# Nanobody mutants against a HAD-superfamily hydrolase

The target was a HAD-superfamily hydrolase from Bacteroidota.

Target sequence: MNKDVKAIVFDLGGVLLDLDFQKTFHAMSEVLQMEFSPENISDETNNLLAEYEKGKVRTETLIWHLQRLNKEVIVPEPSAMIMAWNAMLVGFKQSKLDILKQLKMDYRLYLLSNTNELHLKRIDQILLEQYHIQDFEGAFFDKAYYSHLIGMRKPDSEIYHFVTQDIGISPEKILFIDDNVANISAAEQYGWQTILYDVNTDLADNLQHRLKFL

Starting nanobody, numbered sequentially along the chain: QVQLQESGGGLVQAGGSLRLSCAASGRGGVFLNWGWFRQAPGKEREFVTAINLLKDSTNYADSVKGRFTISRDNAKNTAYLQMNSLKPEDTAVYYCAGTYSKNGFSGGSYDYWGQGTQVTVSS

In silico complex, binder last:
Amino acid sequence: MNKDVKAIVFDLGGVLLDLDFQKTFHAMSEVLQMEFSPENISDETNNLLAEYEKGKVRTETLIWHLQRLNKEVIVPEPSAMIMAWNAMLVGFKQSKLDILKQLKMDYRLYLLSNTNELHLKRIDQILLEQYHIQDFEGAFFDKAYYSHLIGMRKPDSEIYHFVTQDIGISPEKILFIDDNVANISAAEQYGWQTILYDVNTDLADNLQHRLKFL
Amino acid sequence: QVQLQESGGGLVQAGGSLRLSCAASGRGGVFLNWGWFRQAPGKEREFVTAINLLKDSTNYADSVKGRFTISRDNAKNTAYLQMNSLKPEDTAVYYCAGTYSKNGFSGGSYDYWGQGTQVTVSS
């Protein structure tokens, strides 16, 4: 138990935002008329996706590449590709947003997300549709760090250093919540406190075991 | 979208001081490098100074070393340029810039630019 937490850093996908990767794999497979799955993605495509997540690849370049993965069919429309790409973004539970509102009263809150331009745009639309929220960052966080905007991603050590320096709080006073083991392991190595979040459990319960009662 | 806004420019006598501020607003206004550039009439825009978030990577053009100091306030997403012992040759439009690139020396590495603020140093 550590009572000296001053800042909480949240992952977005899986932690605050519900994801269903199978929806994107299925939708991409239908649009491309080929199997699109983690097992069948080429090294070239994986490298491009990683660079897209770091903002090193333009959206048009990514879409152009994805549209042409199956050379045996007519190139799908860009809009169909974008819809398939975004299909995994399910939505936000009110209970998780309520936790953020409560924690904001006692802690500095930050978002640290491996994401991309297309997903972030769609996430904005989802928040507007579900909750009439137009300024997600301003409503819930002191700052948000998006991999494609800063050119760094989890679990690379540089992003933990960057965020720590920008926040200006000692690493041991930062609590990081993420559902990915590699991201958590890298944060621990840097010196952050961590919660490896199991998406099948209640987020509030996980936080209450680590933090002062709200 | 990120917007950069300079302030603090104006007219000052030689030997005087000015402090420029540059505030970032909008999503992604957290930069690895802040830079200041200037452009005198009829000349190309030139590097003045940059500050790297990770510290110890402040760099100054030779013409301003010892007279100008760059700093930043991360909580306010703001960079500052303290200009002391101003000379008439410091007269220029001063631009702030921000980038996520590790290279802070080249104007080509900067993604976001302010509209500029005029600094005029009279004799």
């Amino acid at each position: 138990m550590n009572k000296d937490v001053k800042a909480i850093v949240f992952d977005l996908g899986g932690v605050l935002l519900d994801l269903d990767f199978q929806k994107t794999f299925h939708a991409m497979s239908e649009v491309l008329q080929m199997e699109f799955s983690p097992e069948n993605i080429s090294d070239e495509t994986n490298n491009l996706l990683a660079e897209y997540e770091k903002g090193k690849v333009r959206t048009e370049t990514l879409i152009w590449h994805l549209q042409r993965l199956n050379k045996e069919v007519i190139v799908p429309e860009p809009s169909a590709m974008i819809m398939a790409w975004n299909a995994m973004l399910v939505g936000f539970k009110q209970s998780k947003l309520d936790i953020l509102k409560q924690l904001k009263m006692d802690y500095r809150l930050y978002l640290l997300s491996n994401t991309n331009e297309l997903h972030l745009k769609r996430i904005d639309q989802i928040l507007l549709e579900q909750y009439h929220i137009q300024d997600f960052e301003g409503a819930f966080f002191d700052k948000a760090y998006y991999s494609h905007l800063i050119g760094m991603r989890k679990p690379d050590s540089e992003i933990y250093h960057f965020v720590t320096q920008d926040i200006g709080i000692s690493p041991e006073k930062i609590l990081f919540i993420d559902d990915n083991v590699a991201n958590i392991s890298a944060a621990e190595q840097y010196g952050w406190q961590t919660i490896l979040y199991d998406v099948n459990t209640d987020l509030a319960d996980n936080l209450q075991h680590r933090l002062k009662f709200l | 979208q990120v917007q950069l806004q300079e302030s603090g420019g104006g007219l000052v006598q030689a030997g005087g001081s000015l402090r420029l501020s540059c505030a970032a607003s909008g999503r992604g206004g957290v930069f690895l490098n802040w830079g200041w550039f200037r452009q005198a009439p009829g000349k190309e825009r030139e590097f003045v100074t940059a500050i790297n978030l990770l510290k110890d990577s402040t760099n100054y053009a030779d013409s301003v070393k010892g007279r100008f100091t760059i700093s930043r306030d991360n909580a306010k997403n703001t960079a500052y340029l303290q200009m002391n012992s101003l000379k008439p040759e410091d007269t220029a439009v001063y631009y702030c810039a921000g980038t996520y690139s590790k290279n802070g020396f080249s104007g080509g590495s900067y993604d976001y630019w302010g509209q500029g603020t005029q600094v005029t140093v009279s004799s």

All structures and binding effects here were computed, not measured, and may be mistaken.

## 1. R27H

Binding to the target under R27H was predicted to be impaired. In the binder's CDR1, R27 had formed salt bridges with target D124 and E137 and packed against L120, Y146 and L149. Histidine, shorter and mostly neutral, probably could not replace it, and the mutant had no reliable pose. The starting design remained the incumbent.

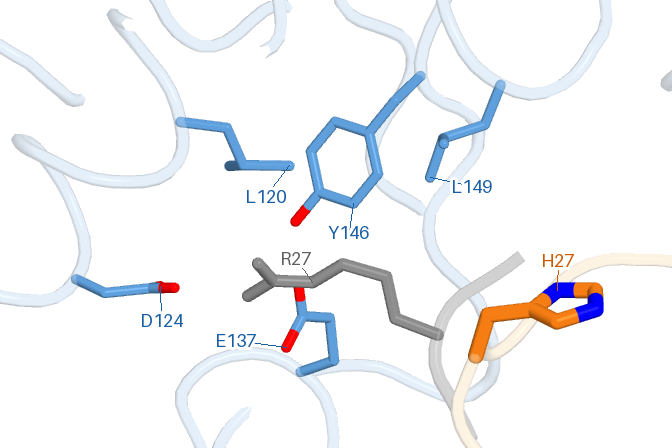
R27H overlaid on the incumbent's pose near target D124, E137 and Y146, with the old side chain gray, the new one orange and target residues blue. Dashes in these pictures mark polar contacts in a single prediction; some don't hold up in repeat predictions, and the text doesn't count them.

## 2. R27N

R27N yielded a binder predicted to grip the target far less firmly than the incumbent. Again no dependable pose emerged. Asparagine has neither the charge to pair with target D124 and E137 nor a long aliphatic stem for packing, which likely explained the loss. R27 stayed.

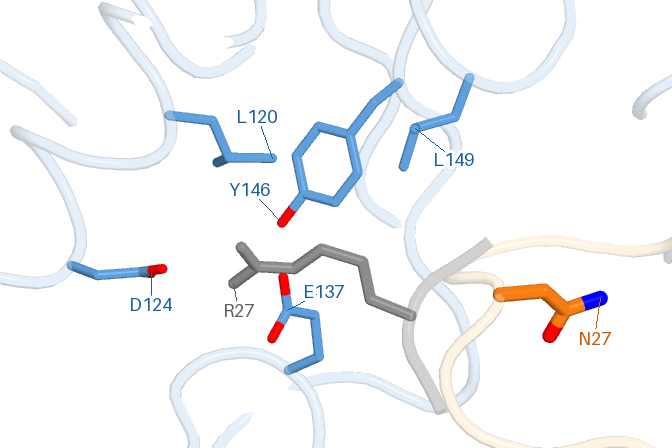
R27N overlaid on the incumbent's pose, with target L120, D124, E137, Y146 and L149.

## 3. L53M

For L53M, predicted affinity was about flat. In CDR2, L53 had rested against target F162, Q165 and D166. Methionine kept F162 and D166 but lost Q165, while binder framework residue N74 gained a hydrogen bond to the backbone of target D166. A flexible hydrophobic substitute seemed tolerable, but it was not adopted.

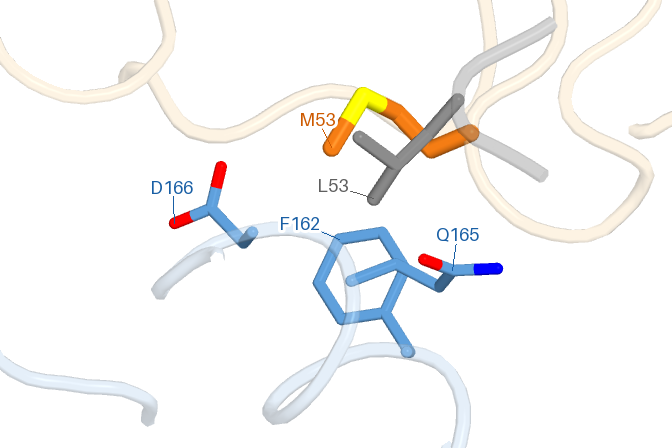
L53M beside target F162, Q165 and D166.

## 4. V30T

Modelled binding improved under V30T. In CDR1, V30 had packed against target K143, Y145 and F162. Threonine kept F162, traded Y145 for D166 and hydrogen-bonded to K143. Its hydroxyl plausibly suited this partly polar site while preserving valine's branched shape. The mutant became the incumbent.

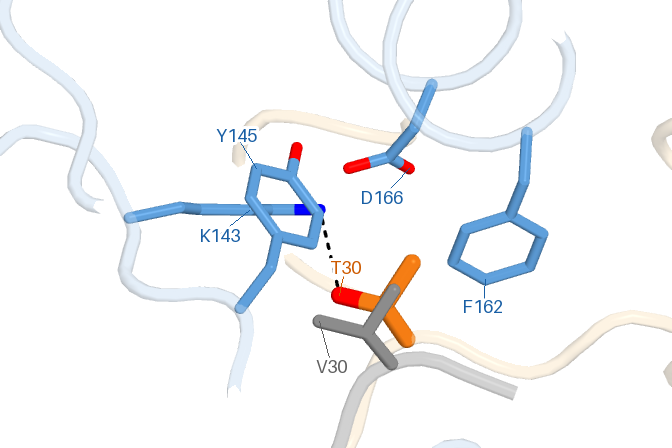
V30T among target K143, Y145, F162 and D166.

## 5. Y100V

Y100V gave a binder expected to hold the target more firmly than the incumbent. In CDR3, Y100 had lain against target L149 and I150, whereas valine touched only I150. Binder L54 also lost contact with target Q165. These losses did not explain the gain, though a compact hydrophobic group may have fitted more easily. V100 was carried forward.

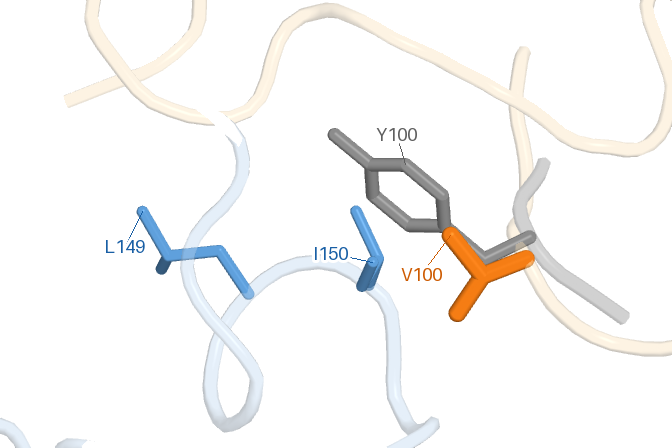
Y100V next to target L149 and I150.

## 6. L32I

Computed affinity for L32I was sharply down. In CDR1, L32 had only grazed target F162, and isoleucine packed against M152 instead. Binder T30 gained packing with target K143 and Y145, but binder L54 lost target H161, and binder N74 lost its backbone hydrogen bond to target K143. The rearrangement apparently cost more than it returned in this background, and L32 stayed.

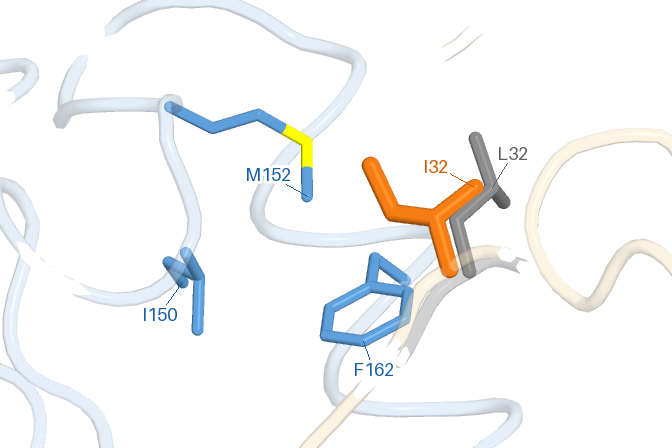
L32I with target I150, M152 and F162.

## 7. L53I

Binding under L53I was predicted to be severely impaired. Isoleucine retained target F162 and D166 and lost Q165, just as the tolerated methionine had, so the contacts did not account for the drop. Branching close to the backbone may have sat poorly in this part of CDR2. The change was discarded.

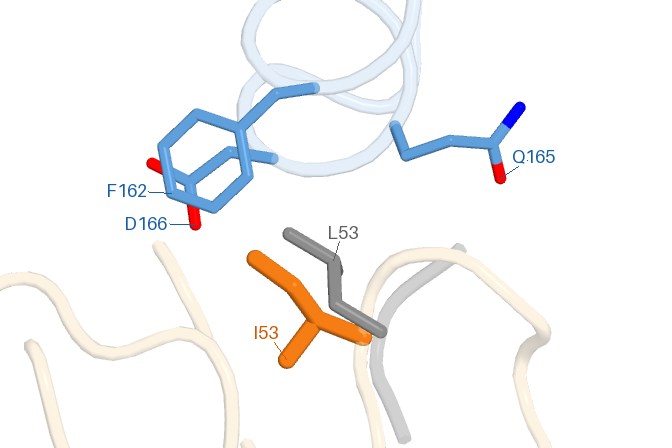
L53I against target F162, Q165 and D166.

## 8. T30V/D56G/V100Y

Compared with the incumbent, T30V/D56G/V100Y was modelled as gripping the target much less firmly. Binder V30 gave up the hydrogen bond to target K143 and packed against K143, Y145, F162 and D166. Binder Y100 contacted target L149 and I150 and hydrogen-bonded to the L149 backbone. CDR2 position 56 had no stable contact before or after. The mutant undid both earlier gains, but the changes could not be judged separately, and none was kept.

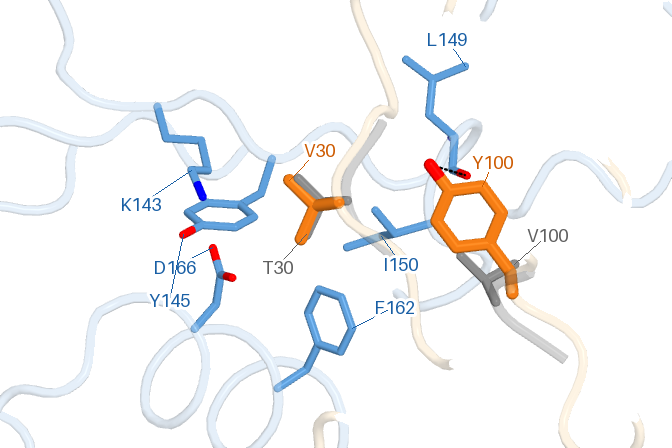
T30V and V100Y with target K143, Y145, L149, I150, F162 and D166.

## 9. G28K

G28K came out with predicted affinity far down. In CDR1, G28 had just brushed target L149, and the lysine mutant could not be placed with confidence. A long side chain may have crowded the neighbouring binder R27, or the loop may have needed glycine's backbone freedom. G28 was retained.

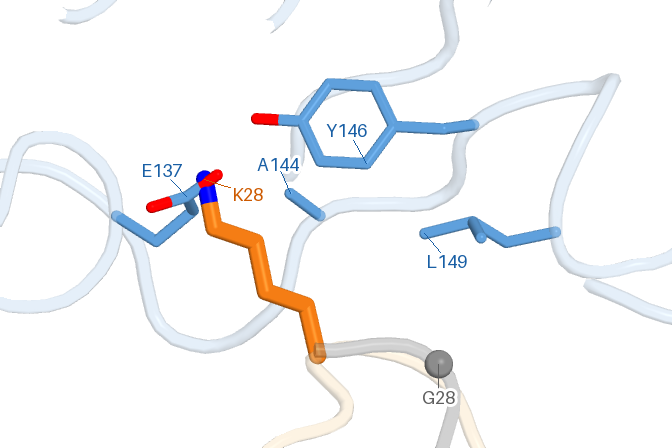
G28K overlaid on the incumbent's pose near target E137, A144, Y146 and L149.

## 10. G29A/T30V/L32I

Binding under G29A/T30V/L32I was computed to improve. Like the glycine it replaced, binder A29 made no lasting contact. Binder V30 lost the hydrogen bond to target K143 but packed against K143, Y145, I150 and F162, while binder I32 engaged target M152 and F162.

Binder L54 gained target M152 and E158, and exchanged its packing on H161 for a backbone hydrogen bond to it. Binder L53 lost target Q165, and binder N74 lost its backbone hydrogen bond to target K143. Since L32I alone had fared badly, the CDR1 changes probably worked together to seat the loop on this hydrophobic patch. All three entered the new incumbent.

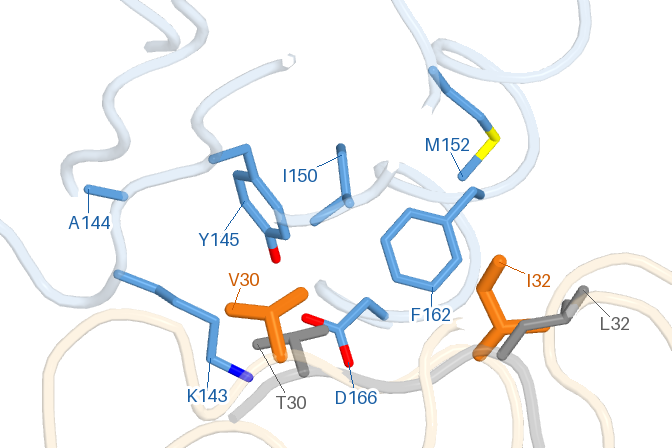
T30V and L32I with target K143, Y145, I150, M152 and F162.

## 11. R27Q/G28S/K102R

R27Q/G28S/K102R produced a binder with a far weaker predicted grip than the incumbent. No trustworthy pose was found. The changes removed binder R27's charge, added a side chain at position 28 and replaced CDR3 residue K102, which had formed a salt bridge with target E158. Losing R27 might have been enough, but no change was isolated here. The incumbent stood.

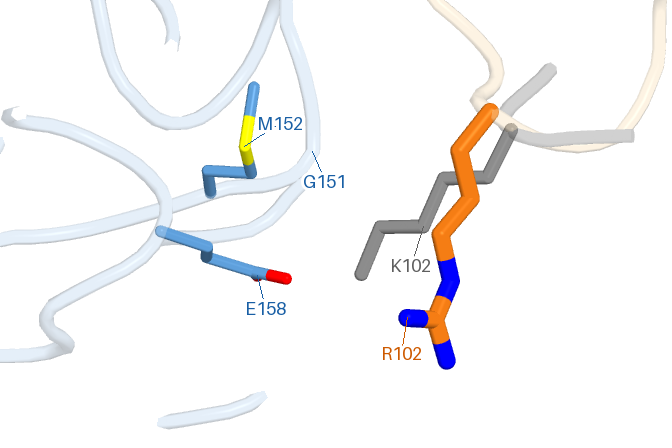
K102R overlaid on the incumbent's pose near target G151, M152 and E158.

## 12. D56L

Modelled affinity for D56L fell steeply. In the current incumbent, binder D56 had formed a hydrogen bond with target H161. Leucine, unable to make that bond, packed against Q165 instead, and binder L54 lost target M152 and E158. The aspartate had probably helped hold CDR2 in position, and it was kept.

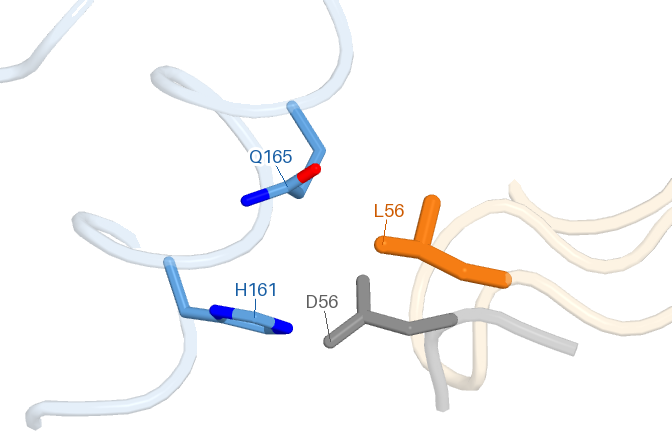
D56L beside target H161 and Q165.

## 13. R27L

Binding under R27L was expected to be heavily impaired. Leucine could in principle pack against target L120, Y146 and L149, but it could not form salt bridges with D124 and E137, and the pose was uncertain. Hydrophobicity alone appeared insufficient, so R27 stayed.

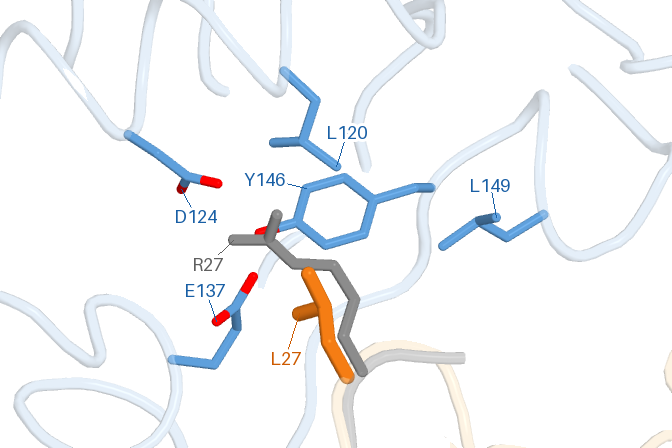
R27L overlaid on the incumbent's pose, with target L120, D124, E137, Y146 and L149.

## 14. L53R

L53R yielded a binder computed to hold the target far less firmly than the incumbent. Binder L53 had packed against target F162 and D166. Although the acidic D166 was a possible partner for arginine, no convincing pose resulted. A bulky, charged group probably suited the space beside F162 poorly, and L53 was retained.

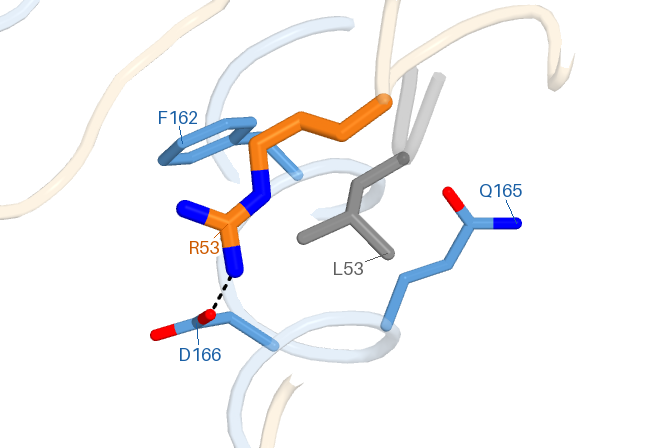
L53R near target F162, Q165 and D166.

## 15. R27S/L53M/K102W

For R27S/L53M/K102W, predicted affinity was far down. The mutant lacked a reliable pose. Neither serine nor tryptophan could maintain the salt bridges from binder R27 to target D124 and E137 or from binder K102 to target E158. L53M had been neutral in the starting design, so the lost charges were likelier causes, though their shares were unresolved. Nothing was carried forward.

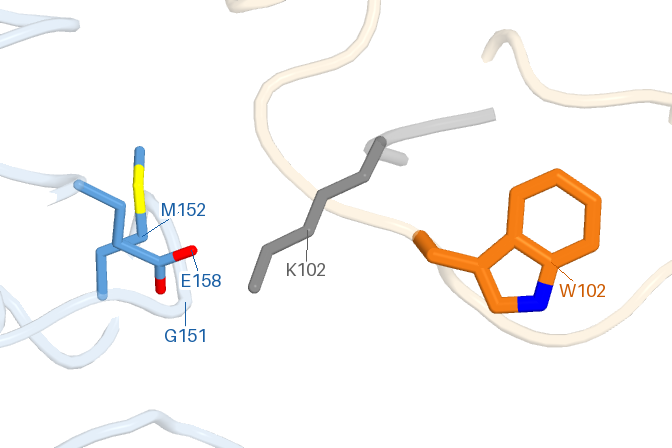
K102W overlaid on the incumbent's pose near target G151, M152 and E158.

## 16. I32N

Binding under I32N was predicted to be greatly impaired. Binder I32 had packed against target M152 and F162, whereas asparagine scarcely reached F162. Binder V30 lost target I150, and binder L54 lost target M152 and E158. Earlier contacts returned, from binder L53 to target Q165, L54 to H161 and N74 to K143. The polar side chain seemingly undid the hydrophobic cluster, and I32 stayed.

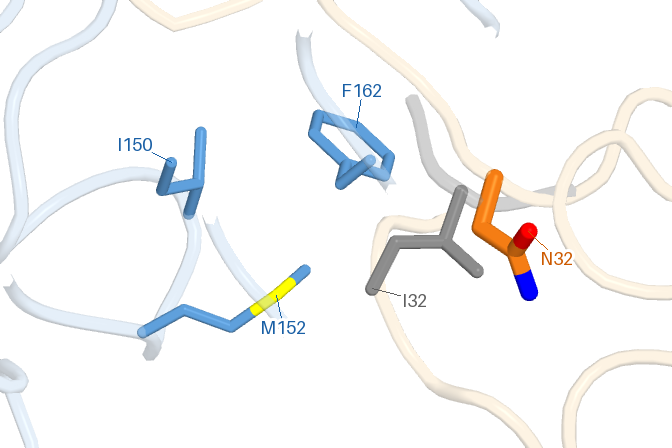
I32N with target I150, M152 and F162.

## The best design and what the target favors

The best design was the incumbent from mutant 10, which differed from the start by G29A/L32I/Y100V. Its modelled interface was confident, and its predicted binding was far better than the start's.

Final sequence: QVQLQESGGGLVQAGGSLRLSCAASGRGAVFINWGWFRQAPGKEREFVTAINLLKDSTNYADSVKGRFTISRDNAKNTAYLQMNSLKPEDTAVYYCAGTVSKNGFSGGSYDYWGQGTQVTVSS

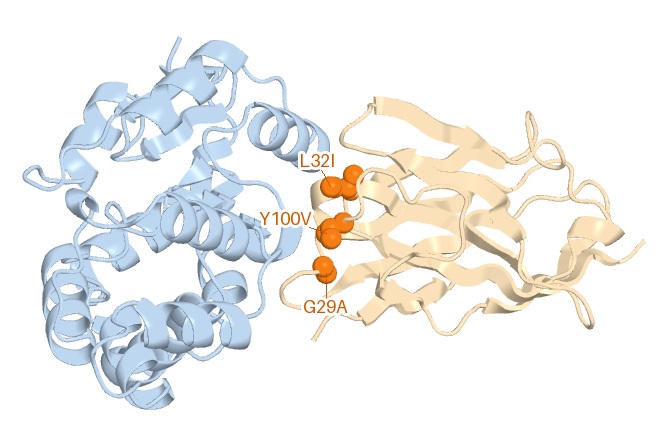
The whole final complex, with the target pale blue, the binder pale orange and the side chains that differ from the start as orange spheres.

The predictions favored a long, positively charged side chain at binder position 27, where arginine paired with target D124 and E137 and packed against L120, Y146 and L149. Every mutant lacking it fared worse.

They also favored compact hydrophobic groups on the target's Y145, I150, M152 and F162 patch, supplied by binder V30, I32 and V100. Context mattered: threonine was preferred at position 30 in the starting loop, and I32 appeared in a better design only alongside A29 and V30. In CDR2, the preferred arrangement had binder L53 on target F162, L54 on M152 and E158, and D56 hydrogen-bonded to H161.

The final model also paired binder K102 with target E158. From the binder's framework, N74 and N77 hydrogen-bonded to the target's I167 backbone and K143, respectively, and R72 formed a salt bridge with target D166 despite lying near the like-charged K143. None of these binder positions was tested alone.

The predictions argued against replacing binder R27, and against lysine at 28, asparagine at 32, isoleucine or arginine at 53 and leucine at 56.